A minibinder against barstar from Marinobacter zhejiangensis

A tryptophan on a short helix marks this site on barstar, the inhibitor of the ribonuclease barnase. Around it lie a tyrosine, a few acidic side chains, hydrophobic strand residues and a proline-rich loop near the N-terminus. The binder is a helical protein of 65 residues.

Target sequence: MVMNLPPGLIKISSSQFEDVQWKEYLSEVDEIVIDGKGIVSKENIIDAIRANFPLDPPVESYNWDAISDSLWEGMDSKYRDTVVVIKGGLDFLKRNDFESYKVVMDIFSDISGSSSKKVYWLFVDSD

Starting binder: SAERVEELLKELFSHFKKNPSVKGLIVPLLDVLALYNRTDDPDEVIAMAEKLLADVKAEIEKAAQ

The predicted pose of the binder on its target:
Amino acid sequence: MVMNLPPGLIKISSSQFEDVQWKEYLSEVDEIVIDGKGIVSKENIIDAIRANFPLDPPVESYNWDAISDSLWEGMDSKYRDTVVVIKGGLDFLKRNDFESYKVVMDIFSDISGSSSKKVYWLFVDSD
Amino acid sequence: SAERVEELLKELFSHFKKNPSVKGLIVPLLDVLALYNRTDDPDEVIAMAEKLLADVKAEIEKAAQ
């Protein structure tokens, strides 16, 4: 059965990622790059969001609802489609804080499904 | 059929690696990859990947003129 899902969550191998040489294609999309291997907790992923994404309004707390709303507004205001590259994906978060993993995956999926510009979440596995 | 998907993706990645002229097709490539990760139905992925591959080849040929 074909599911009518928004563009968004992509899992590829490290070799596939290196083959495309995304840097040469960035003139067509915005790129946000995150090292996912250091993300093992709620605080780590929220710190990464605050450091790397446009937030509207800025958020200093670790409150999921505030982060979700702010991230959505910030990403929705962008002028171009965005590829978010998460090196190592969120595998370490999934292993170490599964509840936060579930929450943030829902947040990312909601952004891909509702943003006025496309947002692709590119999870790069090590194979 | 799952093997056909992998063949198409490998060929697509090869073209994007070798041919800067196809950079305007990066968003369609992301769409194929998103479908591949979302569905267990290889026929839908194959159809989308084959259309993209045709567009990629046409762009490469246009750039060669």
């Amino acid at each position: 059965m074909v599911m009518n899902l928004p563009p968004g969550l992509i899992k590829i191998s490290s070799s596939q990622f290196e083959d495309v040489q995304w840097k040469e294609y960035l003139s067509e999309v915005d790129e946000i790059v995150i090292d996912g291997k250091g993300i093992v907790s709620k605080e780590n992923i929220i710190d990464a969001i605050r450091a790397n994404f446009p937030l509207d309004p800025p958020v200093e707390s670790y409150n999921w609802d505030a982060i979700s709303d702010s991230l959505w507004e910030g990403m929705d205001s962008k002028y171009r489609d965005t590829v978010v590259v998460i090196k190592g994906g969120l595998d370490f978060l999934k292993r170490n804080d599964f509840e936060s993993y579930k929450v943030v995956m829902d947040i990312f999926s909601d952004i891909s499904g509702s943003s006025s510009k496309k947002v692709y979440w590119l999870f790069v596995d090590s194979d | 059929s799952a093997e056909r998907v992998e063949e198409l993706l490998k060929e697509l990645f090869s073209h994007f690696k070798k041919n800067p002229s196809v950079k305007g097709l990066i968003v369609p490539l992301l769409d194929v990859l998103a479908l591949y990760n979302r569905t267990d139905d290889p026929d839908e992925v194959i159809a989308m990947a084959e259309k993209l591959l045709a567009d990629v080849k046409a762009e490469i040929e246009k750039a060669a003129q």

All structures and effects here are computed from predicted complexes, and none is measured. At the start, the binder's first helix sets Phe13 against target Gln16 and Val20. Its second helix runs across target Tyr25, Trp22, Tyr120 and Ile10. Each round makes replacements in the working design, the best binder so far, and is judged against it.

The first round assesses L29V, and the binder is predicted to underperform the working design. Binder Leu29, in the second helix, only grazes target Val20, and valine only grazes Trp22. Binder Leu33 gains contact with Trp22, so the contacts offer no clear reason for the decline.

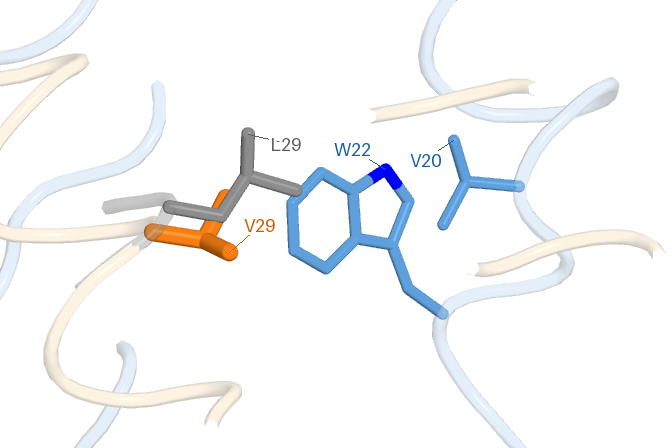
L29V near target Val20 and Trp22, with the old side chain gray, the new one orange and target residues blue, as in all close-ups. The close-ups each come from a single predicted structure, whose polar contacts are dashed; the text follows the consensus of the predictions, so the two can differ.

The binder with D31Y is also expected to fall short of the working design. Asp31, on the second helix, forms a salt bridge with target Lys118 and hydrogen-bonds to Tyr120 while resting against it. Tyrosine removes the charge and adds bulk, and the variant cannot be placed reliably on the target.

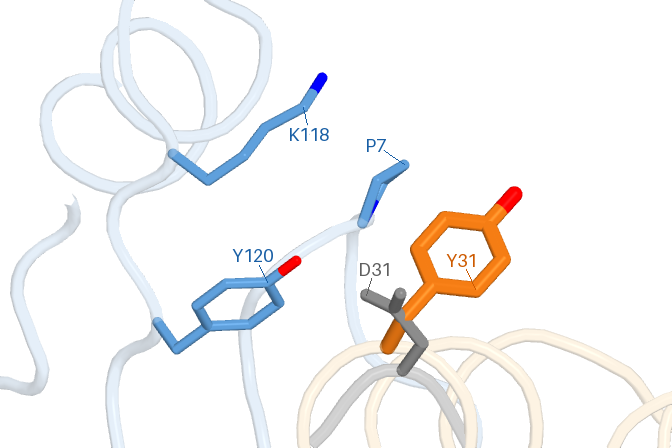
D31Y with target Pro7, Lys118 and Tyr120.

For V27P, predicted affinity improves on the working design. Binder Val27 lies against target Tyr120, whereas proline meets Tyr25 and the binder shifts. Binder Ile26 gains target Val20 and binder Asn37 hydrogen-bonds to the Leu9 backbone, while binder Phe16 and Lys23 leave Tyr25. Proline rings often sit well on aromatic faces, though the gain may belong to the new pose as a whole. V27P is carried forward.

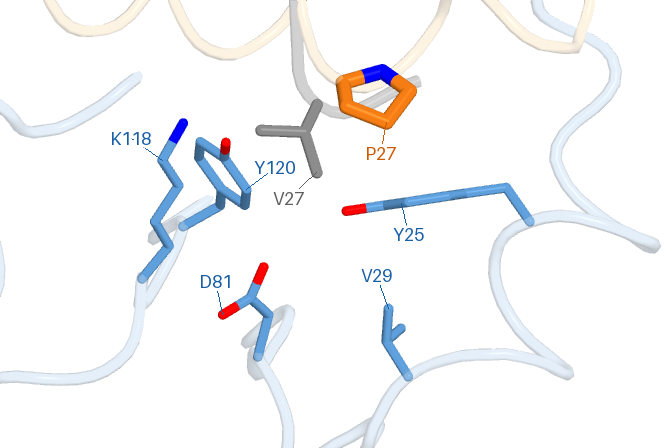
V27P with target Tyr25, Val29, Asp81, Lys118 and Tyr120.

D31V against the working design is computed to be weaker. Valine gives up the aspartate's bonds to target Lys118 and Tyr120 and finds no lasting partner. A new salt bridge from binder Lys23 to target Glu28 does not make up the difference. With tyrosine also faring poorly, a small polar acid seems better suited to this spot.

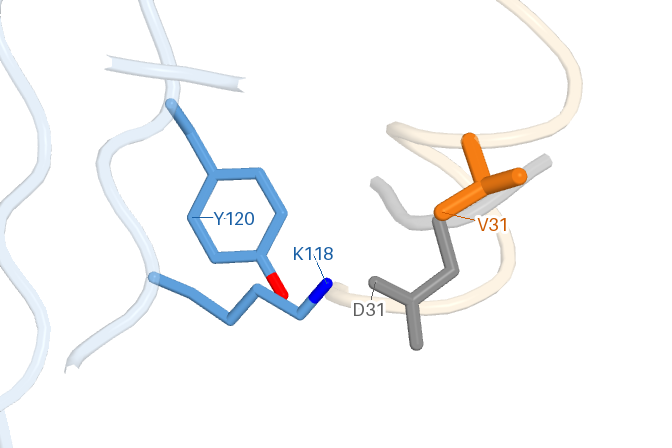
D31V with target Lys118 and Tyr120.

If L29V is made in the Pro27 design, the target is predicted to find a much looser partner. The leucine's faint touch on target Val20 disappears, and binder Arg38 gains a hydrogen bond to target Ser112. Neither explains so large a drop. Leucine may support the binder's own fold, since it favors helices more than valine does.

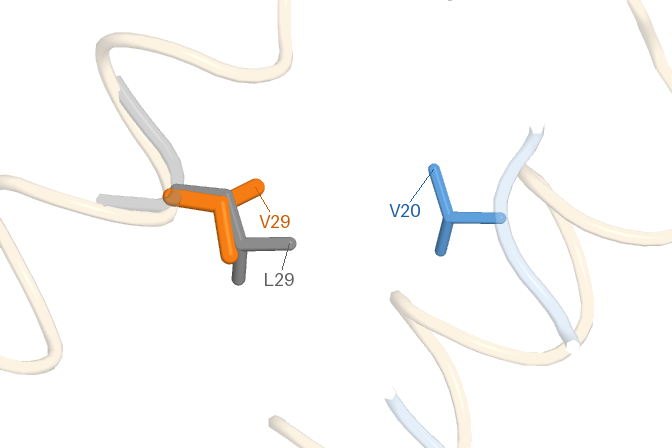
L29V with target Val20.

The next round assesses F16V/P20V, and the modelled binder underperforms the working design. In the first helix, Val16 settles on target Val20, which Phe16 merely brushed. In the following loop, the new valine keeps the proline's contact with target Gln21 and adds Glu24. These added contacts do not account for the loss, and the two replacements cannot be judged separately.

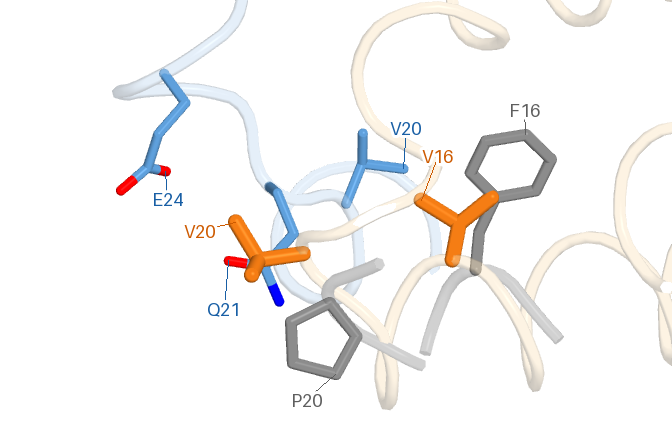
F16V/P20V with target Val20, Gln21 and Glu24.

The binder with P27I is predicted to bind less well than the working design. Isoleucine trades target Tyr25 for Val29 and Tyr120, and the contacts that binder Ile26 and Asn37 gained with proline are lost. It resembles the original valine, suggesting that a beta-branched side chain here favors a poorer arrangement.

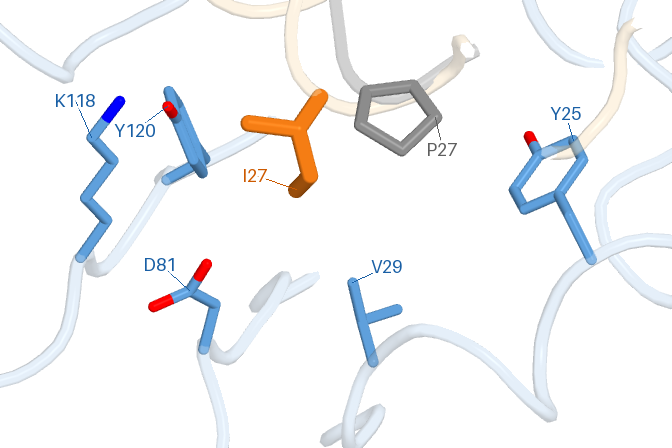
P27I with target Tyr25, Val29, Asp81, Lys118 and Tyr120.

For P27K, predicted affinity shows no real departure from the working design. Lysine also leaves target Tyr25 for Val29, but it reaches far enough to form a salt bridge with Asp81. That pairing may offset the contacts lost between binder Ile26 and target Val20 and between binder Leu30 and target Ile10. Pro27 stays.

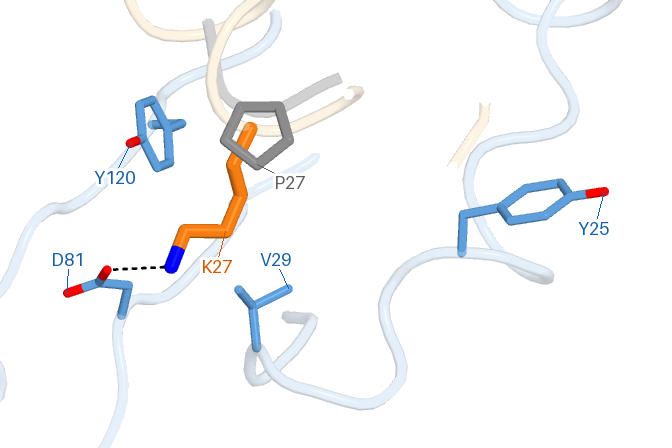
P27K with target Tyr25, Val29, Asp81 and Tyr120.

F13Y against the working design comes out weaker in prediction. Binder Phe13 nestles among target Ile12, Gln16 and Val20, while tyrosine retains only Gln16. The added hydroxyl probably keeps the ring from seating against the two nonpolar side chains.

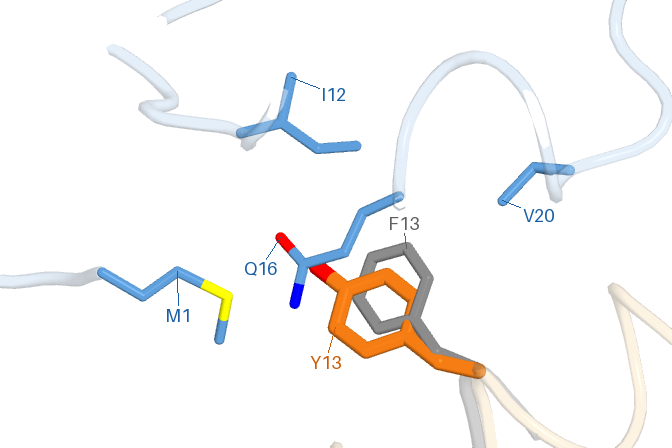
F13Y with target Met1, Ile12, Gln16 and Val20.

With L33F in the binder, the target is expected to have a looser partner. Both leucine and phenylalanine at this second-helix position lie against target Ile10, so the contacts leave the decline unexplained. The rigid ring may simply fit less well.

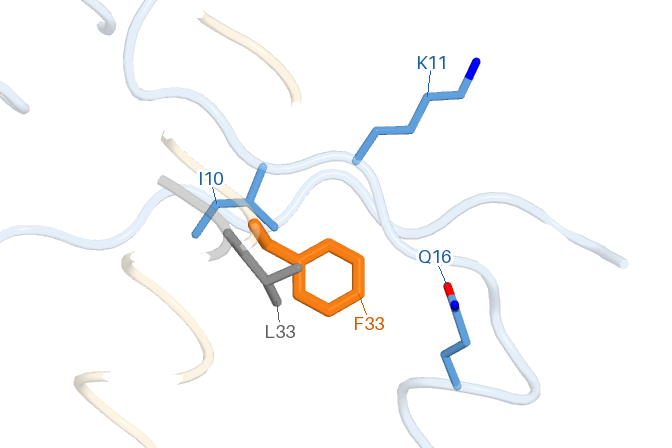
L33F with target Ile10, Lys11 and Gln16.

The following round assesses N37S/K57E, and the binder is predicted to outperform the working design. Asn37, late in the second helix, hydrogen-bonds to the backbone of target Leu9. Serine bonds to the Lys11 backbone instead, rests against Leu5 and makes a main-chain hydrogen bond with it. Position 57, in the third helix, has no lasting target contact before or after. The gain comes even though binder Leu30 loses Trp22 and binder Asp31 loses its bonds to Lys118 and Tyr120. Both replacements are kept, and this round alone cannot divide the credit.

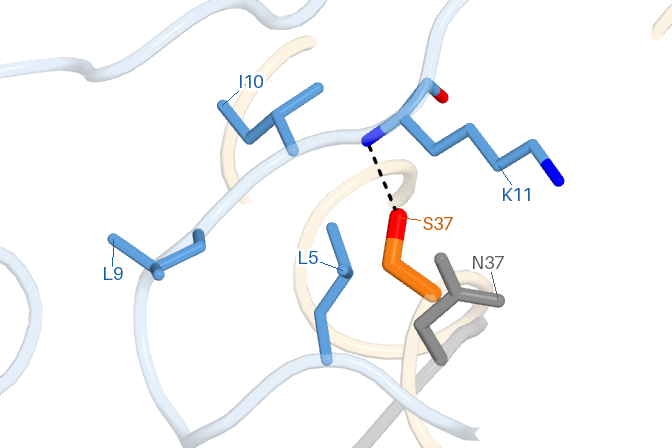
N37S with target Leu5, Leu9, Ile10 and Lys11, the old binder laid onto the new pose.

The binder with L33Y is predicted to fall far below the working design. Leu33 now touches target Ile10 and Ile12. Tyrosine abandons both to lie against Gln16 and hydrogen-bond to it, and binder Phe13 also loses Ile12. Together with L33F, this suggests that the patch suits an aliphatic side chain better than a ring.

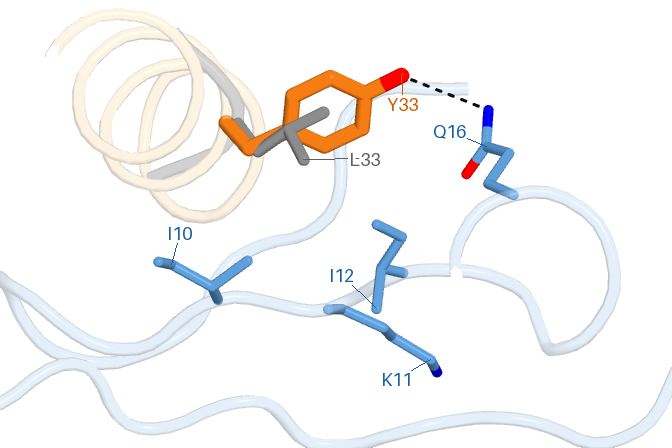
L33Y with target Ile10, Lys11, Ile12 and Gln16.

For S37N, predicted affinity declines from the working design. Asparagine still touches target Leu5 and returns to the Leu9 backbone, but serine's hydrogen bonds to Leu5 and Lys11 go, as does the main-chain bond from binder Lys17 to target Asp19. Binder Asp31 and Leu30 recover their earlier contacts, which is not enough. Because Glu57 remains, this round isolates a benefit from serine, whose small size likely lets the two backbones approach.

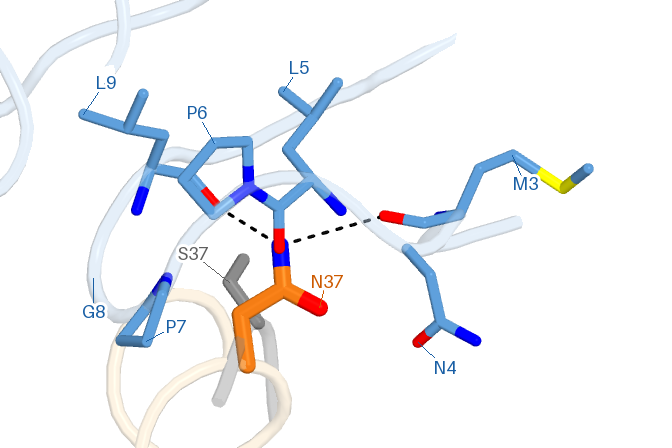
S37N with target residues Met3 through Leu9, the old binder laid onto the new pose.

I26T against the working design is computed to be much weaker. Binder Ile26, early in the second helix, presses on target Val20 and Tyr25. Threonine barely reaches Val20 and Trp22, and the binder also loses the Lys17 main-chain bond to target Asp19 and the Pro20 contact with target Gln21. A shorter, polar side chain seems unable to fill this hydrophobic spot.

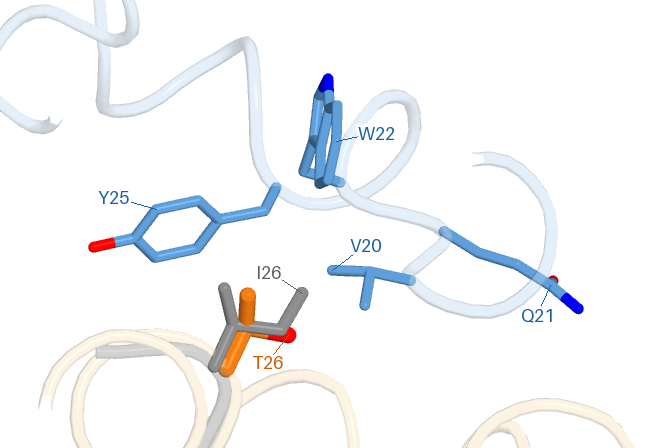
I26T with target Val20, Gln21, Trp22 and Tyr25.

If F13I is introduced, the target is predicted to hold the binder more loosely. Isoleucine keeps target Asp19 and Val20 but misses Ile12 and Gln16, and binder Lys17 and Pro20 suffer the same losses as in the previous round. Both replacements at position 13 lose Ile12, so phenylalanine appears to offer the needed reach without added polarity.

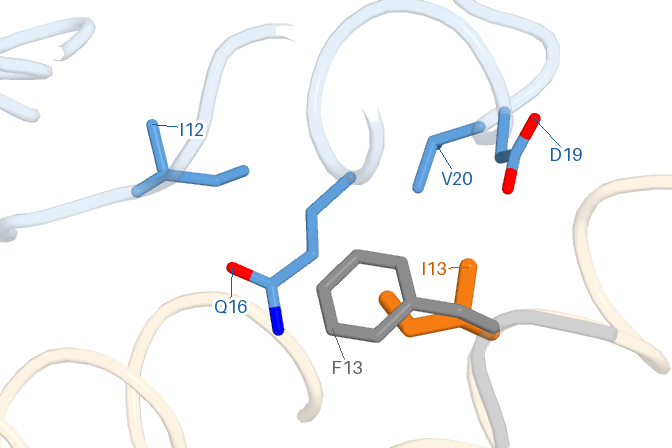
F13I with target Ile12, Gln16, Asp19 and Val20.

Another round assesses L30Q/S37N, and the modelled binder underperforms the working design by a wide margin. Binder Leu30 had bridged target Ile10 and Tyr120, and Ser37 had held the backbone at Leu5 and Lys11. The variant has no dependable pose. S37N alone costs less, so a polar glutamine on that hydrophobic surface probably adds to the damage.

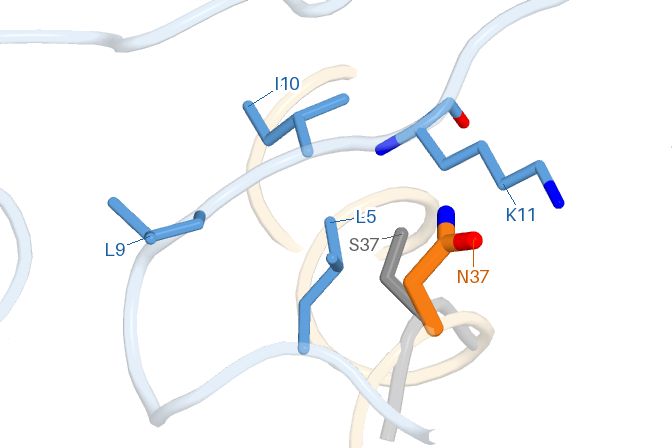
S37N with target Leu5, Leu9, Ile10 and Lys11, the variant laid onto the earlier design's pose.

The binder with T39H is predicted to match the working design. In the loop after the second helix, Thr39 skims target Asn4, and histidine skims Met1 and Met3. Such marginal contact fits the lack of effect, and threonine stays.

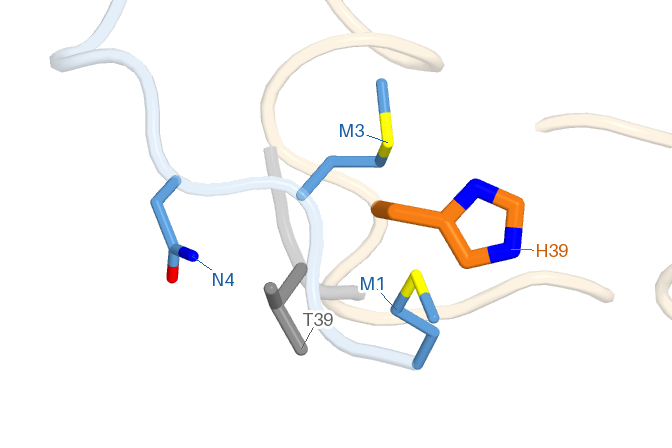
T39H with target Met1, Met3 and Asn4.

For R38S, predicted affinity rises above the working design. Arg38, at the end of the second helix, leans on target Pro7, while serine only lightly touches the loop from Asn4 to Pro7. No new bond at this position explains the gain, but shedding a long, charged side chain may let the loop lie closer. R38S is carried forward.

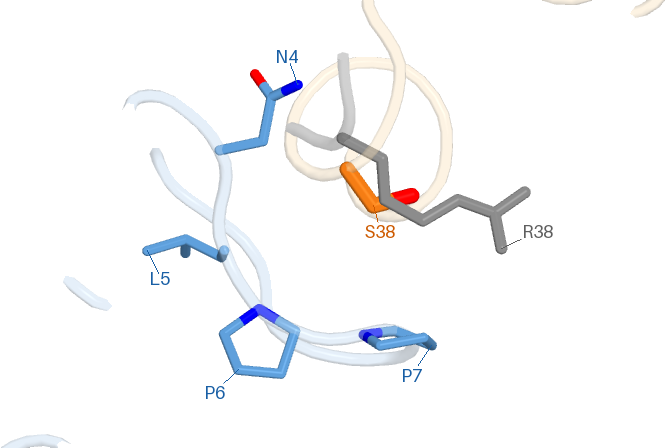
R38S with target Asn4, Leu5, Pro6 and Pro7.

F16Y/I26L against the working design is weaker in prediction. Binder Tyr16 brushes target Asp19, Val20 and Gln21 just as phenylalanine does, and binder Leu26 keeps isoleucine's partners, Val20, Trp22 and Tyr25. The unchanged contacts explain nothing, and either replacement could be responsible.

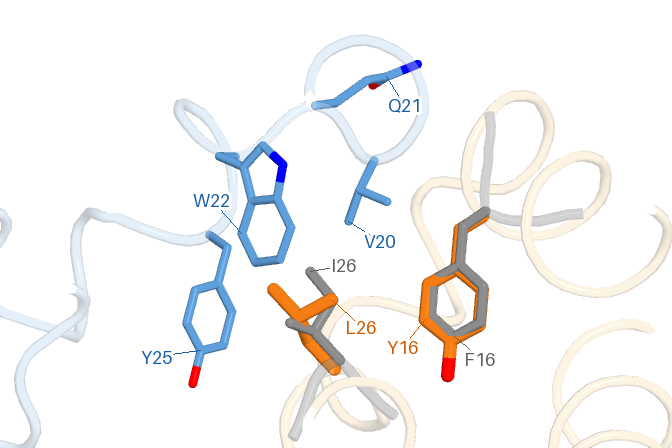
F16Y/I26L with target Val20, Gln21, Trp22 and Tyr25.

The best design overall carries V27P/N37S/R38S/K57E. It is predicted to bind far better than the start, with a confidently modelled interface.

Final binder: SAERVEELLKELFSHFKKNPSVKGLIPPLLDVLALYSSTDDPDEVIAMAEKLLADVEAEIEKAAQ

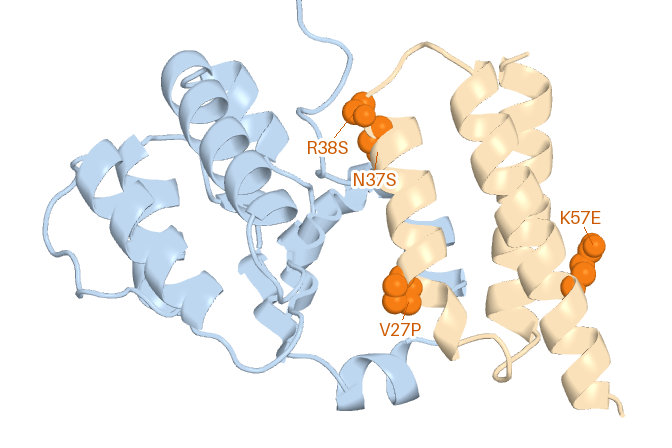
The final complex, with the target pale blue, the binder pale orange and the side chains that differ from the start as orange spheres.

The predictions favor a hydrophobic core of closely fitted binder side chains: Phe13 on target Ile12, Gln16 and Val20; Ile26 on Val20, Trp22 and Tyr25; Leu30 on Ile10, Tyr120 and Leu122; and Leu33 on Ile10. At binder position 27 they favor proline against target Tyr25, with a lysine reaching Asp81 comparable when tested. Beside the target's N-terminal loop they favor small residues, with Ser37 bonding to the backbone of Leu5 and Lys11, and serine at 38. At the rim of the final model, binder Lys17 and Lys23 pair with target Asp19 and Glu24, and binder Asp40 hydrogen-bonds to Asn4.

Binder Leu29 and Asp31 are best retained, although Leu29 hardly meets the target and Asp31 was varied only before it lost its bonds. The predictions disfavor polar side chains at binder positions 26 and probably 30, tyrosine or isoleucine at 13, aromatic rings at 33, valine or isoleucine at 27, and a return to the longer side chains at 37 and 38.